Reading a strand-rich surface: edits to a minibinder against spore cortex-lytic protein

The surface covered by the binder is mostly the exposed face of several strands. Its middle is greasy, with leucines, valines and an alanine side by side. Threonines lie along one side, and lysine and arginine side chains add positive charge near the rim. Exposed strand backbone offers further hydrogen bonds. This surface belongs to spore cortex-lytic protein from Bacillota, and the stretch shown may be only one domain of it. No binding was measured here: structures and effects alike come from a structure prediction model.

Target sequence: MDAQGTVVVRLSTSSARIPLQGATVTITKRLPGSKTQLLAVRVTNFDGLTDPVAIETPPMAESRSYQNTSVPYAVIDIRAEHSGFDRVIVQNAQVFPDTETRQELSLIPTPELPSSFDRTETFVVPPQNLS

The binder is a 71-residue minibinder, and every edit below is made in it.

Starting design: MIIRLKNFDFDNVIDNVERFLREELGIDYDSLDFLASRQDGDIIAFYFEDEDGNRLVLYISDDGEVYIEIQ

Predicted complex (target, then binder):
Amino acid sequence: MDAQGTVVVRLSTSSARIPLQGATVTITKRLPGSKTQLLAVRVTNFDGLTDPVAIETPPMAESRSYQNTSVPYAVIDIRAEHSGFDRVIVQNAQVFPDTETRQELSLIPTPELPSSFDRTETFVVPPQNLS
Amino acid sequence: MIIRLKNFDFDNVIDNVERFLREELGIDYDSLDFLASRQDGDIIAFYFEDEDGNRLVLYISDDGEVYIEIQ
Repeated sequence: MDAQGTVVVRLSTSSARIPLQGATVTITKRLPGSKTQLLAVRVTNFDGLTDPVAIETPPMAESRSYQNTSVPYAVIDIRAEHSGFDRVIVQNAQVFPDTETRQELSLIPTPELPSSFDRTETFVVPPQNLS
Repeated sequence: MIIRLKNFDFDNVIDNVERFLREELGIDYDSLDFLASRQDGDIIAFYFEDEDGNRLVLYISDDGEVYIEIQ
């Protein structure tokens, strides 16, 4: 039986922590064979927050194994875009059953010079496995 | 070919697109590979590719209208 967790993303400017309204947040899941599945899209509100995204997860009540036989979380990637800011990608964000994960991201304004467009900031979340 | 779906809330738009593709076009959404997104003003486009290299584009406007283009 599958379980479910939620994700809420909060976006702000990197230097002034001003909430970023109207940013597009994209939630994806990587699949075997180098494929990617688009799970959800959200737009940030005046507080820089997305509405919650429900993510299917493995059940928390599975074995308390400390081995790599199973993990109690789903792994997603989070992409944040806003006109005039560098794109931010968080890879391997973990979503646990019955838990709301809050992902806070700070976007950096894109320089206006022609040679400085389409920049991406990538953050990789380490696995929470004990072995 | 461009197909207009319906106005959907953003929080359920992907579920509705998946259902439409399966039920009306026989397309398995889970088989599509998401390539990129692009925001152009009030419209965001999501680009997909199937196993044969055919392209599908999902357009979502800021008023919740959803269009599918099959290339």

In the starting design, the binder's F10, I14, F34, F46 and F48 cover the greasy middle, which is centered on the target's L38 and V41. Around them, the binder's Y29, D30, D33 and Q39 make polar contacts. Each variant is compared with the best design so far, which at first is this one.

What happens with two edits together, I to L at position 14 in helix 1 and S to R at position 31 in a loop?

Result: The pair is expected to reduce affinity greatly, so the best design so far stays as it is. I14 packs against the target's L38, L39 and A40, while S31 only grazes K35. For the variant, the model settles on no reliable placement, so no new contacts can be read. R31 would bring positive charge near the positive K35, a possible problem, but the pair cannot show which edit matters.

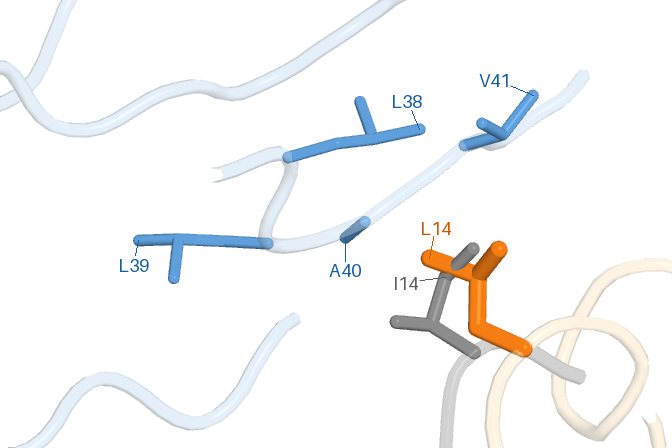
Close-up of I to L at position 14, old side chain gray and new one orange, with the target's L38, L39, A40 and V41 in blue. Throughout, dashed lines are the polar contacts of just the one model drawn; the discussion ignores those that don't recur across predictions.

Does I to R at position 2, in strand 1, change anything?

Result: This variant comes out behind in the prediction, and the edit is not kept. Neither I2 nor R2 has a lasting contact with the target, yet the whole binder shifts in its placement. Perhaps a charged side chain suits the binder's own fold less well than a greasy one here; the contacts themselves don't settle it.

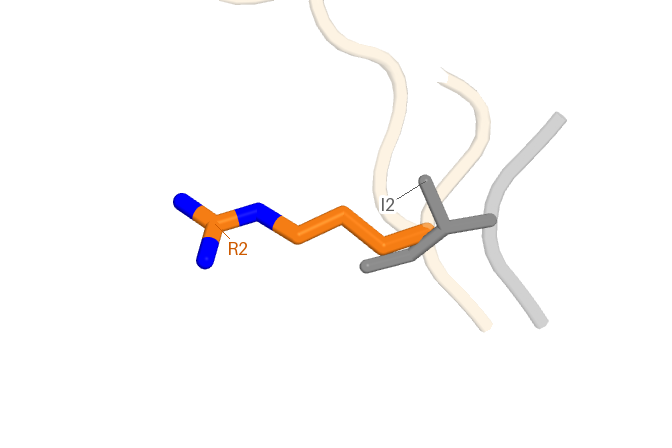
Close-up of I to R at position 2, where no target residue is close enough to be drawn.

What does F to T at position 34, in strand 2, do?

Result: A large loss of affinity is predicted, and F34 stays. Its ring covers the target's T28, T36 and L38, and its backbone pairs with the backbone of T36. With T34 the model finds no dependable placement. A likely reason is that threonine is too small and too polar to replace the ring's greasy contact.

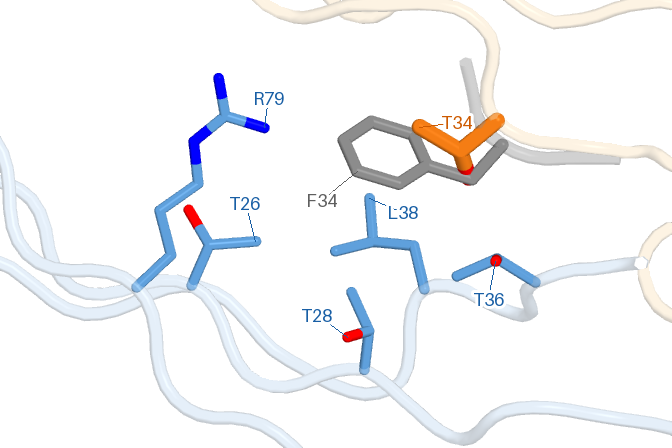
Close-up of F to T at position 34, the variant laid onto the earlier design's pose, with the target's T26, T28, T36, L38 and R79.

How does I to L at position 14 fare as the only edit?

Result: It is predicted to be very harmful, and I14 is kept. The isoleucine's contacts with the target's L38, L39 and A40 are again replaced by a placement the model cannot pin down. So L14 is enough by itself for a large predicted loss, though what R31 added earlier stays unknown. Both side chains are greasy and equal in size, so the difference presumably lies in shape.

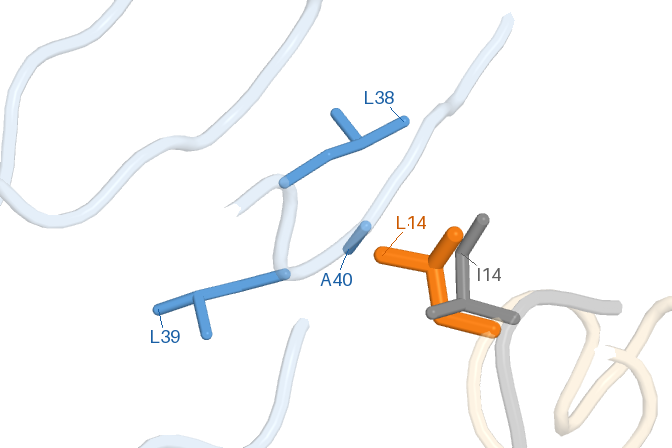
Close-up of I to L at position 14, the variant laid onto the earlier design's pose, with the target's L38, L39 and A40.

Can F be changed to T at position 48, in strand 3?

Result: The variant falls far behind in the prediction, and the best design so far is unchanged. F48 rests on the target's L38. No trustworthy placement emerges for T48, so its own contacts are unknown. The loss fits the removal of a large greasy side chain from a greasy spot.

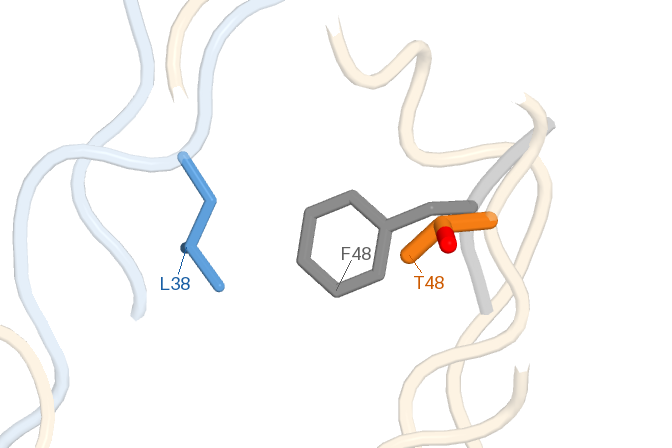
Close-up of F to T at position 48, the variant laid onto the earlier design's pose, with the target's L38.

What do D to N at position 11, in a loop, and A to D at position 36, in strand 2, do together?

Result: The pair is expected to enhance affinity, and both edits are carried forward. D11 only packs against the target's R42; N11 also bonds to R42 through its backbone, and it reaches D51 with both packing and a hydrogen bond. A36 has no lasting contact, whereas D36 forms salt bridges with R79 and R87. I14 also gains contact with V41. Losing a negative charge beside D51 and adding one beside two arginines both make sense, but the gain cannot be divided between them.

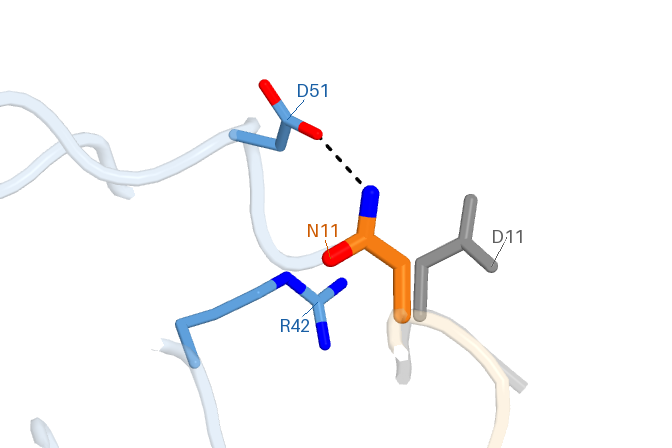
Close-up of D to N at position 11, with the target's R42 and D51.

With N11 and D36 in place, what about S to L at position 37, in strand 2?

Result: A large drop in affinity is predicted, and S37 remains. The serine hydrogen-bonds to the target's R79 and E81. L37 packs on V41 and keeps only a backbone bond to R79. Elsewhere, V13 reaches V41 and Q39 bonds to T24, but I14 leaves V41, and the bonds from Y29 to the backbone of L38 and from D30 to Q37 disappear. The leucine's greasy contact seems to cost more than it brings.

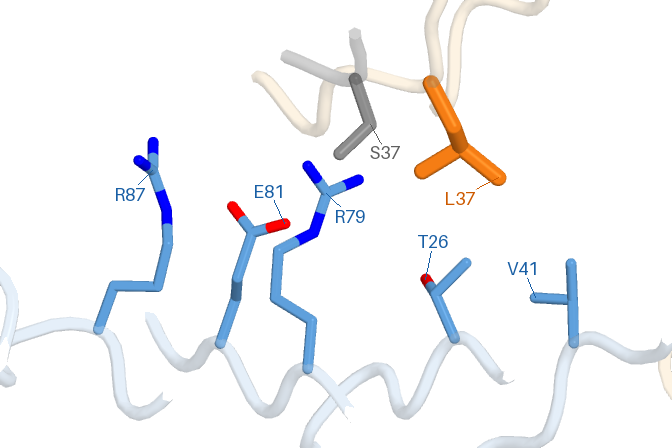
Close-up of S to L at position 37, with the target's T26, V41, R79, E81 and R87.

How do D to E at position 30, in a loop, and F to Q at position 46, in strand 3, work as a pair?

Result: Together they are expected to reduce affinity greatly, and neither is kept. D30 hydrogen-bonds to the target's Q37, and F46 covers T26, L38 and V41. The model gives the variant no firm placement. A polar glutamine is a poor match for L38 and V41, which may explain part of the loss, but the share due to E30 is unknown.

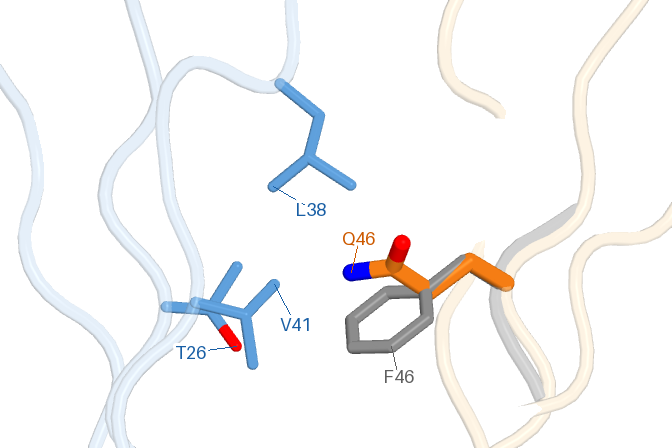
Close-up of F to Q at position 46, the variant laid onto the earlier design's pose, with the target's T26, L38 and V41.

Is E to L at position 51, in a loop, of any consequence?

Result: It is predicted to be harmless, with affinity about level, and E51 stays in the best design so far. The glutamate forms a salt bridge with the target's K35, which L51 merely brushes. Losing that charge pair without a visible penalty suggests that it adds little in the prediction.

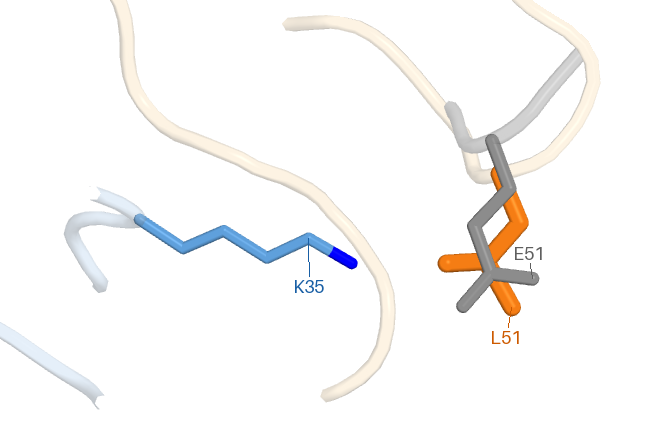
Close-up of E to L at position 51, with the target's K35.

What follows from Q to R at position 39, in strand 2?

Result: The variant comes out ahead in the prediction, and R39 joins the best design so far. Q39 has only slight contact with the target's T24 and E81, while R39 hydrogen-bonds to T24. There is a price elsewhere: N11 loses its backbone bond to R42, and S37 its bond to E81. The longer arginine probably reaches the threonine more reliably.

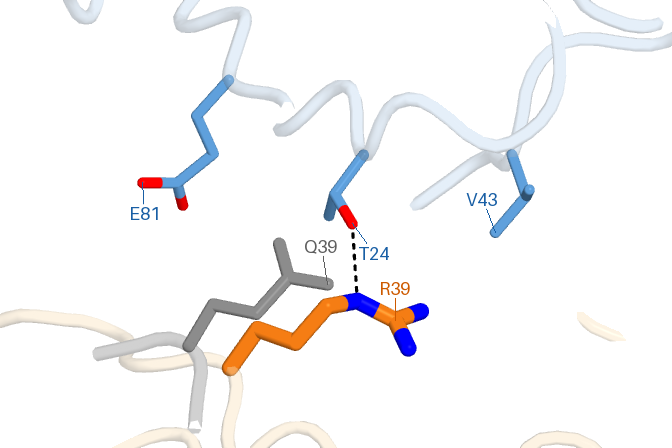
Close-up of Q to R at position 39, with the target's T24, V43 and E81.

Now that R39 is present, how does S to L at position 37 do?

Result: Affinity is again predicted to fall far, and S37 is retained. Both residues keep a backbone bond to the target's R79, and L37 adds packing on L38. N11 regains its backbone bond to R42, V13 touches V41, and D33 forms a salt bridge with K35. Yet F10 loses both V41 and its backbone bond to R42, and Y29 loses the backbone of L38. Bulky leucine may be displacing better-placed neighbors.

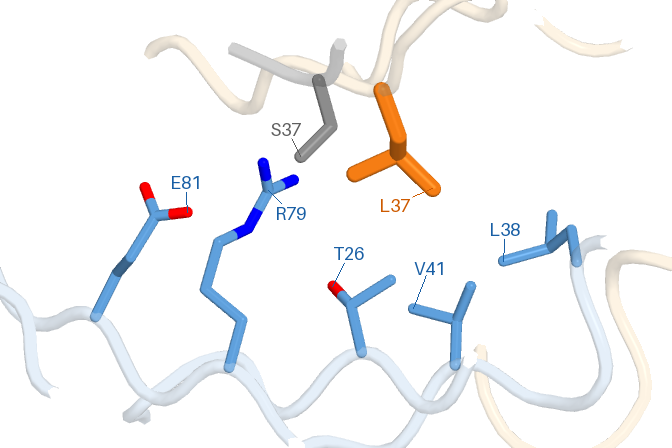
Close-up of S to L at position 37 beside R39, with the target's T26, L38, V41, R79 and E81.

What is the effect of A to S at position 45, in strand 3?

Result: No real change in affinity is expected, and A45 stays. Neither residue has a lasting contact with the target, and no other contact changes. A small side chain giving way to another small one, away from the interface, fits that outcome.

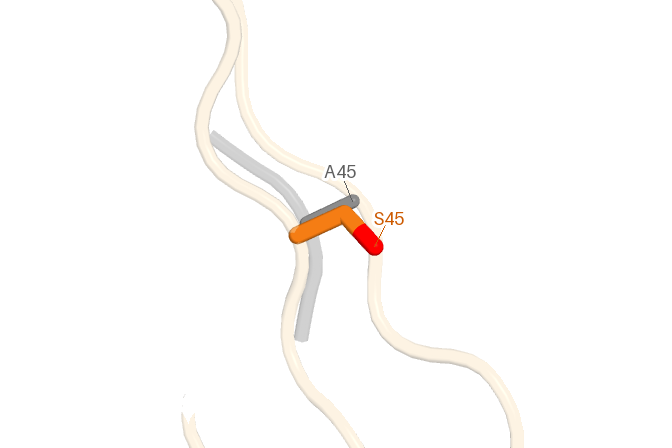
Close-up of A to S at position 45, where no target residue is close enough to be drawn.

What if K to E at position 6, in a loop, is combined with S to L at position 37?

Result: The pair is predicted to be very harmful, and neither edit is adopted. Position 6 has no lasting target contact before or after. L37 packs on the target's V41 and keeps the backbone bond to R79. V13 gains V41 and D33 gains a salt bridge with K35, while F10 again loses V41 and R42, and Y29 the backbone of L38. L37 alone already gives a large predicted loss, so the effect of E6 cannot be read here.

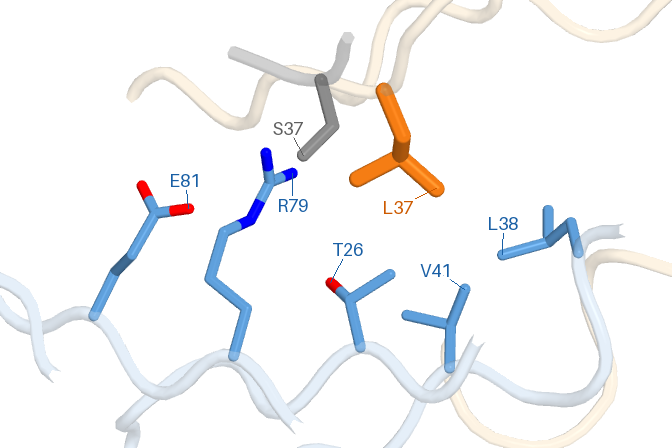
Close-up of S to L at position 37 in the variant that also carries K to E at position 6, with the target's T26, L38, V41, R79 and E81.

Does Y to W at position 47, in strand 3, matter?

Result: The two designs come out about even in the prediction, and Y47 is kept. Neither ring has a steady contact with the target. Elsewhere, F34 packs on R79, D36 pairs with R87 and S37 bonds to E81, while I14 leaves L39 and S37 loses its backbone bond to R79. These gains and losses may roughly cancel.

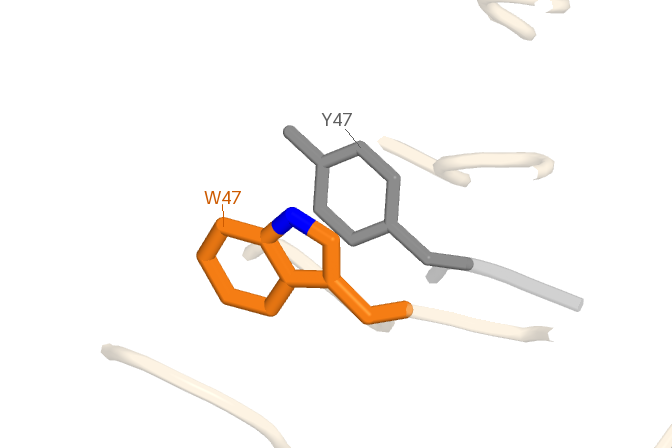
Close-up of Y to W at position 47, where no target residue is close enough to be drawn.

What does D to Q at position 36, in strand 2, do?

Result: This edit is expected to reduce affinity, and D36 stays. The aspartate's salt bridge with the target's R79 is gone, and Q36 makes no lasting contact in its place. The bonds from S37's backbone to R79 and from R39 to T24 go too. Neutral glutamine cannot form a salt bridge with an arginine, which is the likely reason.

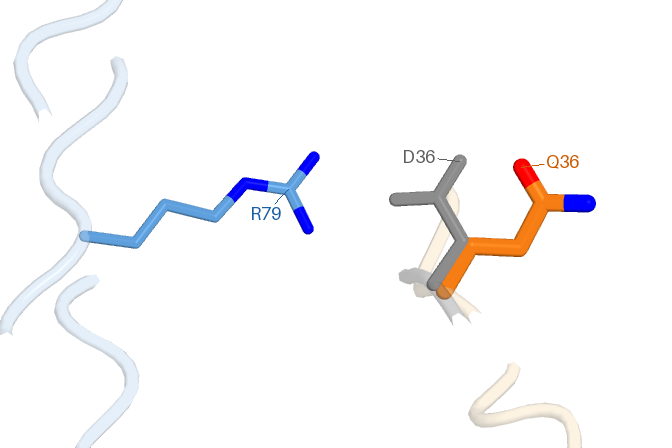
Close-up of D to Q at position 36, with the target's R79.

And I to A at position 60, in strand 4?

Result: The variant is predicted to be harmful, and I60 remains. I60 has only marginal contact with the target's V41, and A60 has none that lasts. Around R42 the contacts are rearranged: F10 packs on it but loses its backbone bond, while N11 trades one hydrogen bond for another through its backbone. The loss of greasy bulk near V41 may contribute.

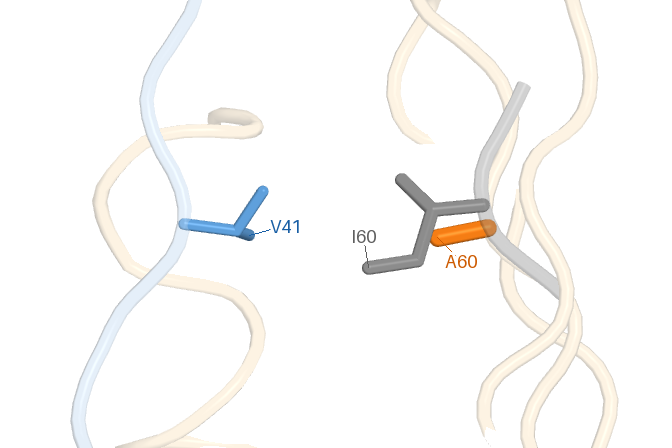
Close-up of I to A at position 60, with the target's V41.

What comes of D to T at position 9, in a loop?

Result: It is predicted to be helpful, and T9 enters the best design so far. Neither residue has a lasting contact with the target, and the only change elsewhere is that I14 no longer packs on A40. The contacts do not explain the gain.

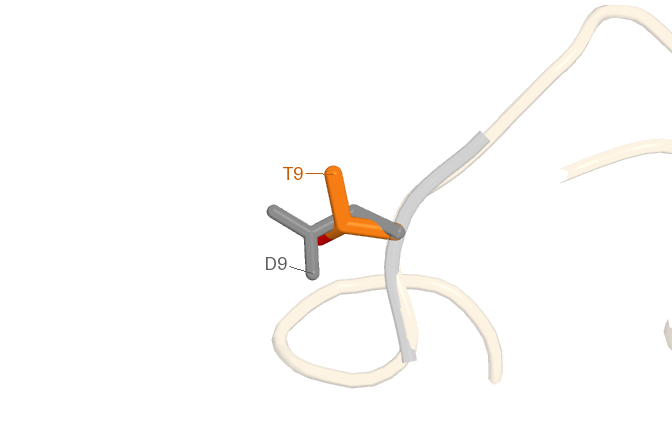
Close-up of D to T at position 9, where no target residue is close enough to be drawn.

Can F become L at position 46, in strand 3?

Result: Affinity is predicted to hold about steady, and F46 stays. The phenylalanine packs on the target's L38 and V41; L46 keeps only L38. N11 also stops packing on R42, and I14 loses L38 and L39. So many lost contacts would suggest a penalty, and they leave the even outcome unexplained.

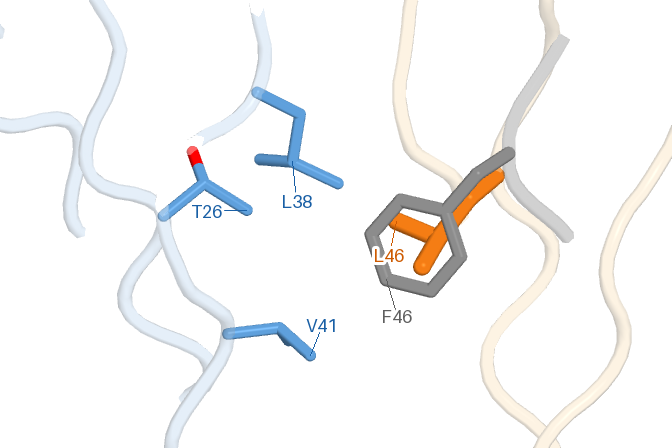
Close-up of F to L at position 46, with the target's T26, L38 and V41.

The overall best is therefore the design with T9, N11, D36 and R39, which is predicted to bind far better than the starting design.

Final design: MIIRLKNFTFNNVIDNVERFLREELGIDYDSLDFLDSRRDGDIIAFYFEDEDGNRLVLYISDDGEVYIEIQ

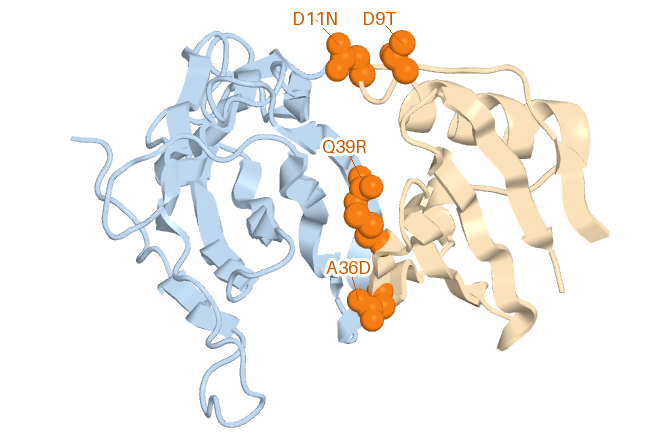
The whole final complex, target pale blue and binder pale orange, with the side chains that differ from the start shown as orange spheres.

What does this target want from a binder? The predictions favor a greasy core over the target's L38 and V41. Phenylalanine suits positions 34 and 48, where threonine costs a great deal. Position 14 favors isoleucine, and even leucine is heavily penalized. Position 46 accepts phenylalanine or leucine; glutamine there was tried only alongside E30, so its own cost is uncertain. Position 60 favors isoleucine over alanine.

Around that core, charge and polarity should match the target. Aspartate at 36 is favored beside R79, and neutral glutamine is worse. Arginine at 39 is favored over glutamine and bonds to T24. Asparagine at 11 suits the space between R42 and D51, though it was tried only together with D36. A salt bridge to K35 from position 51 appears dispensable.

The clearest thing to avoid is leucine at 37: small, polar serine is strongly favored in all three comparisons, even though leucine finds greasy contacts of its own. Nor can positions away from the target be ignored, since arginine at 2 is predicted to hurt and threonine at 9 to help, for reasons the contacts do not show.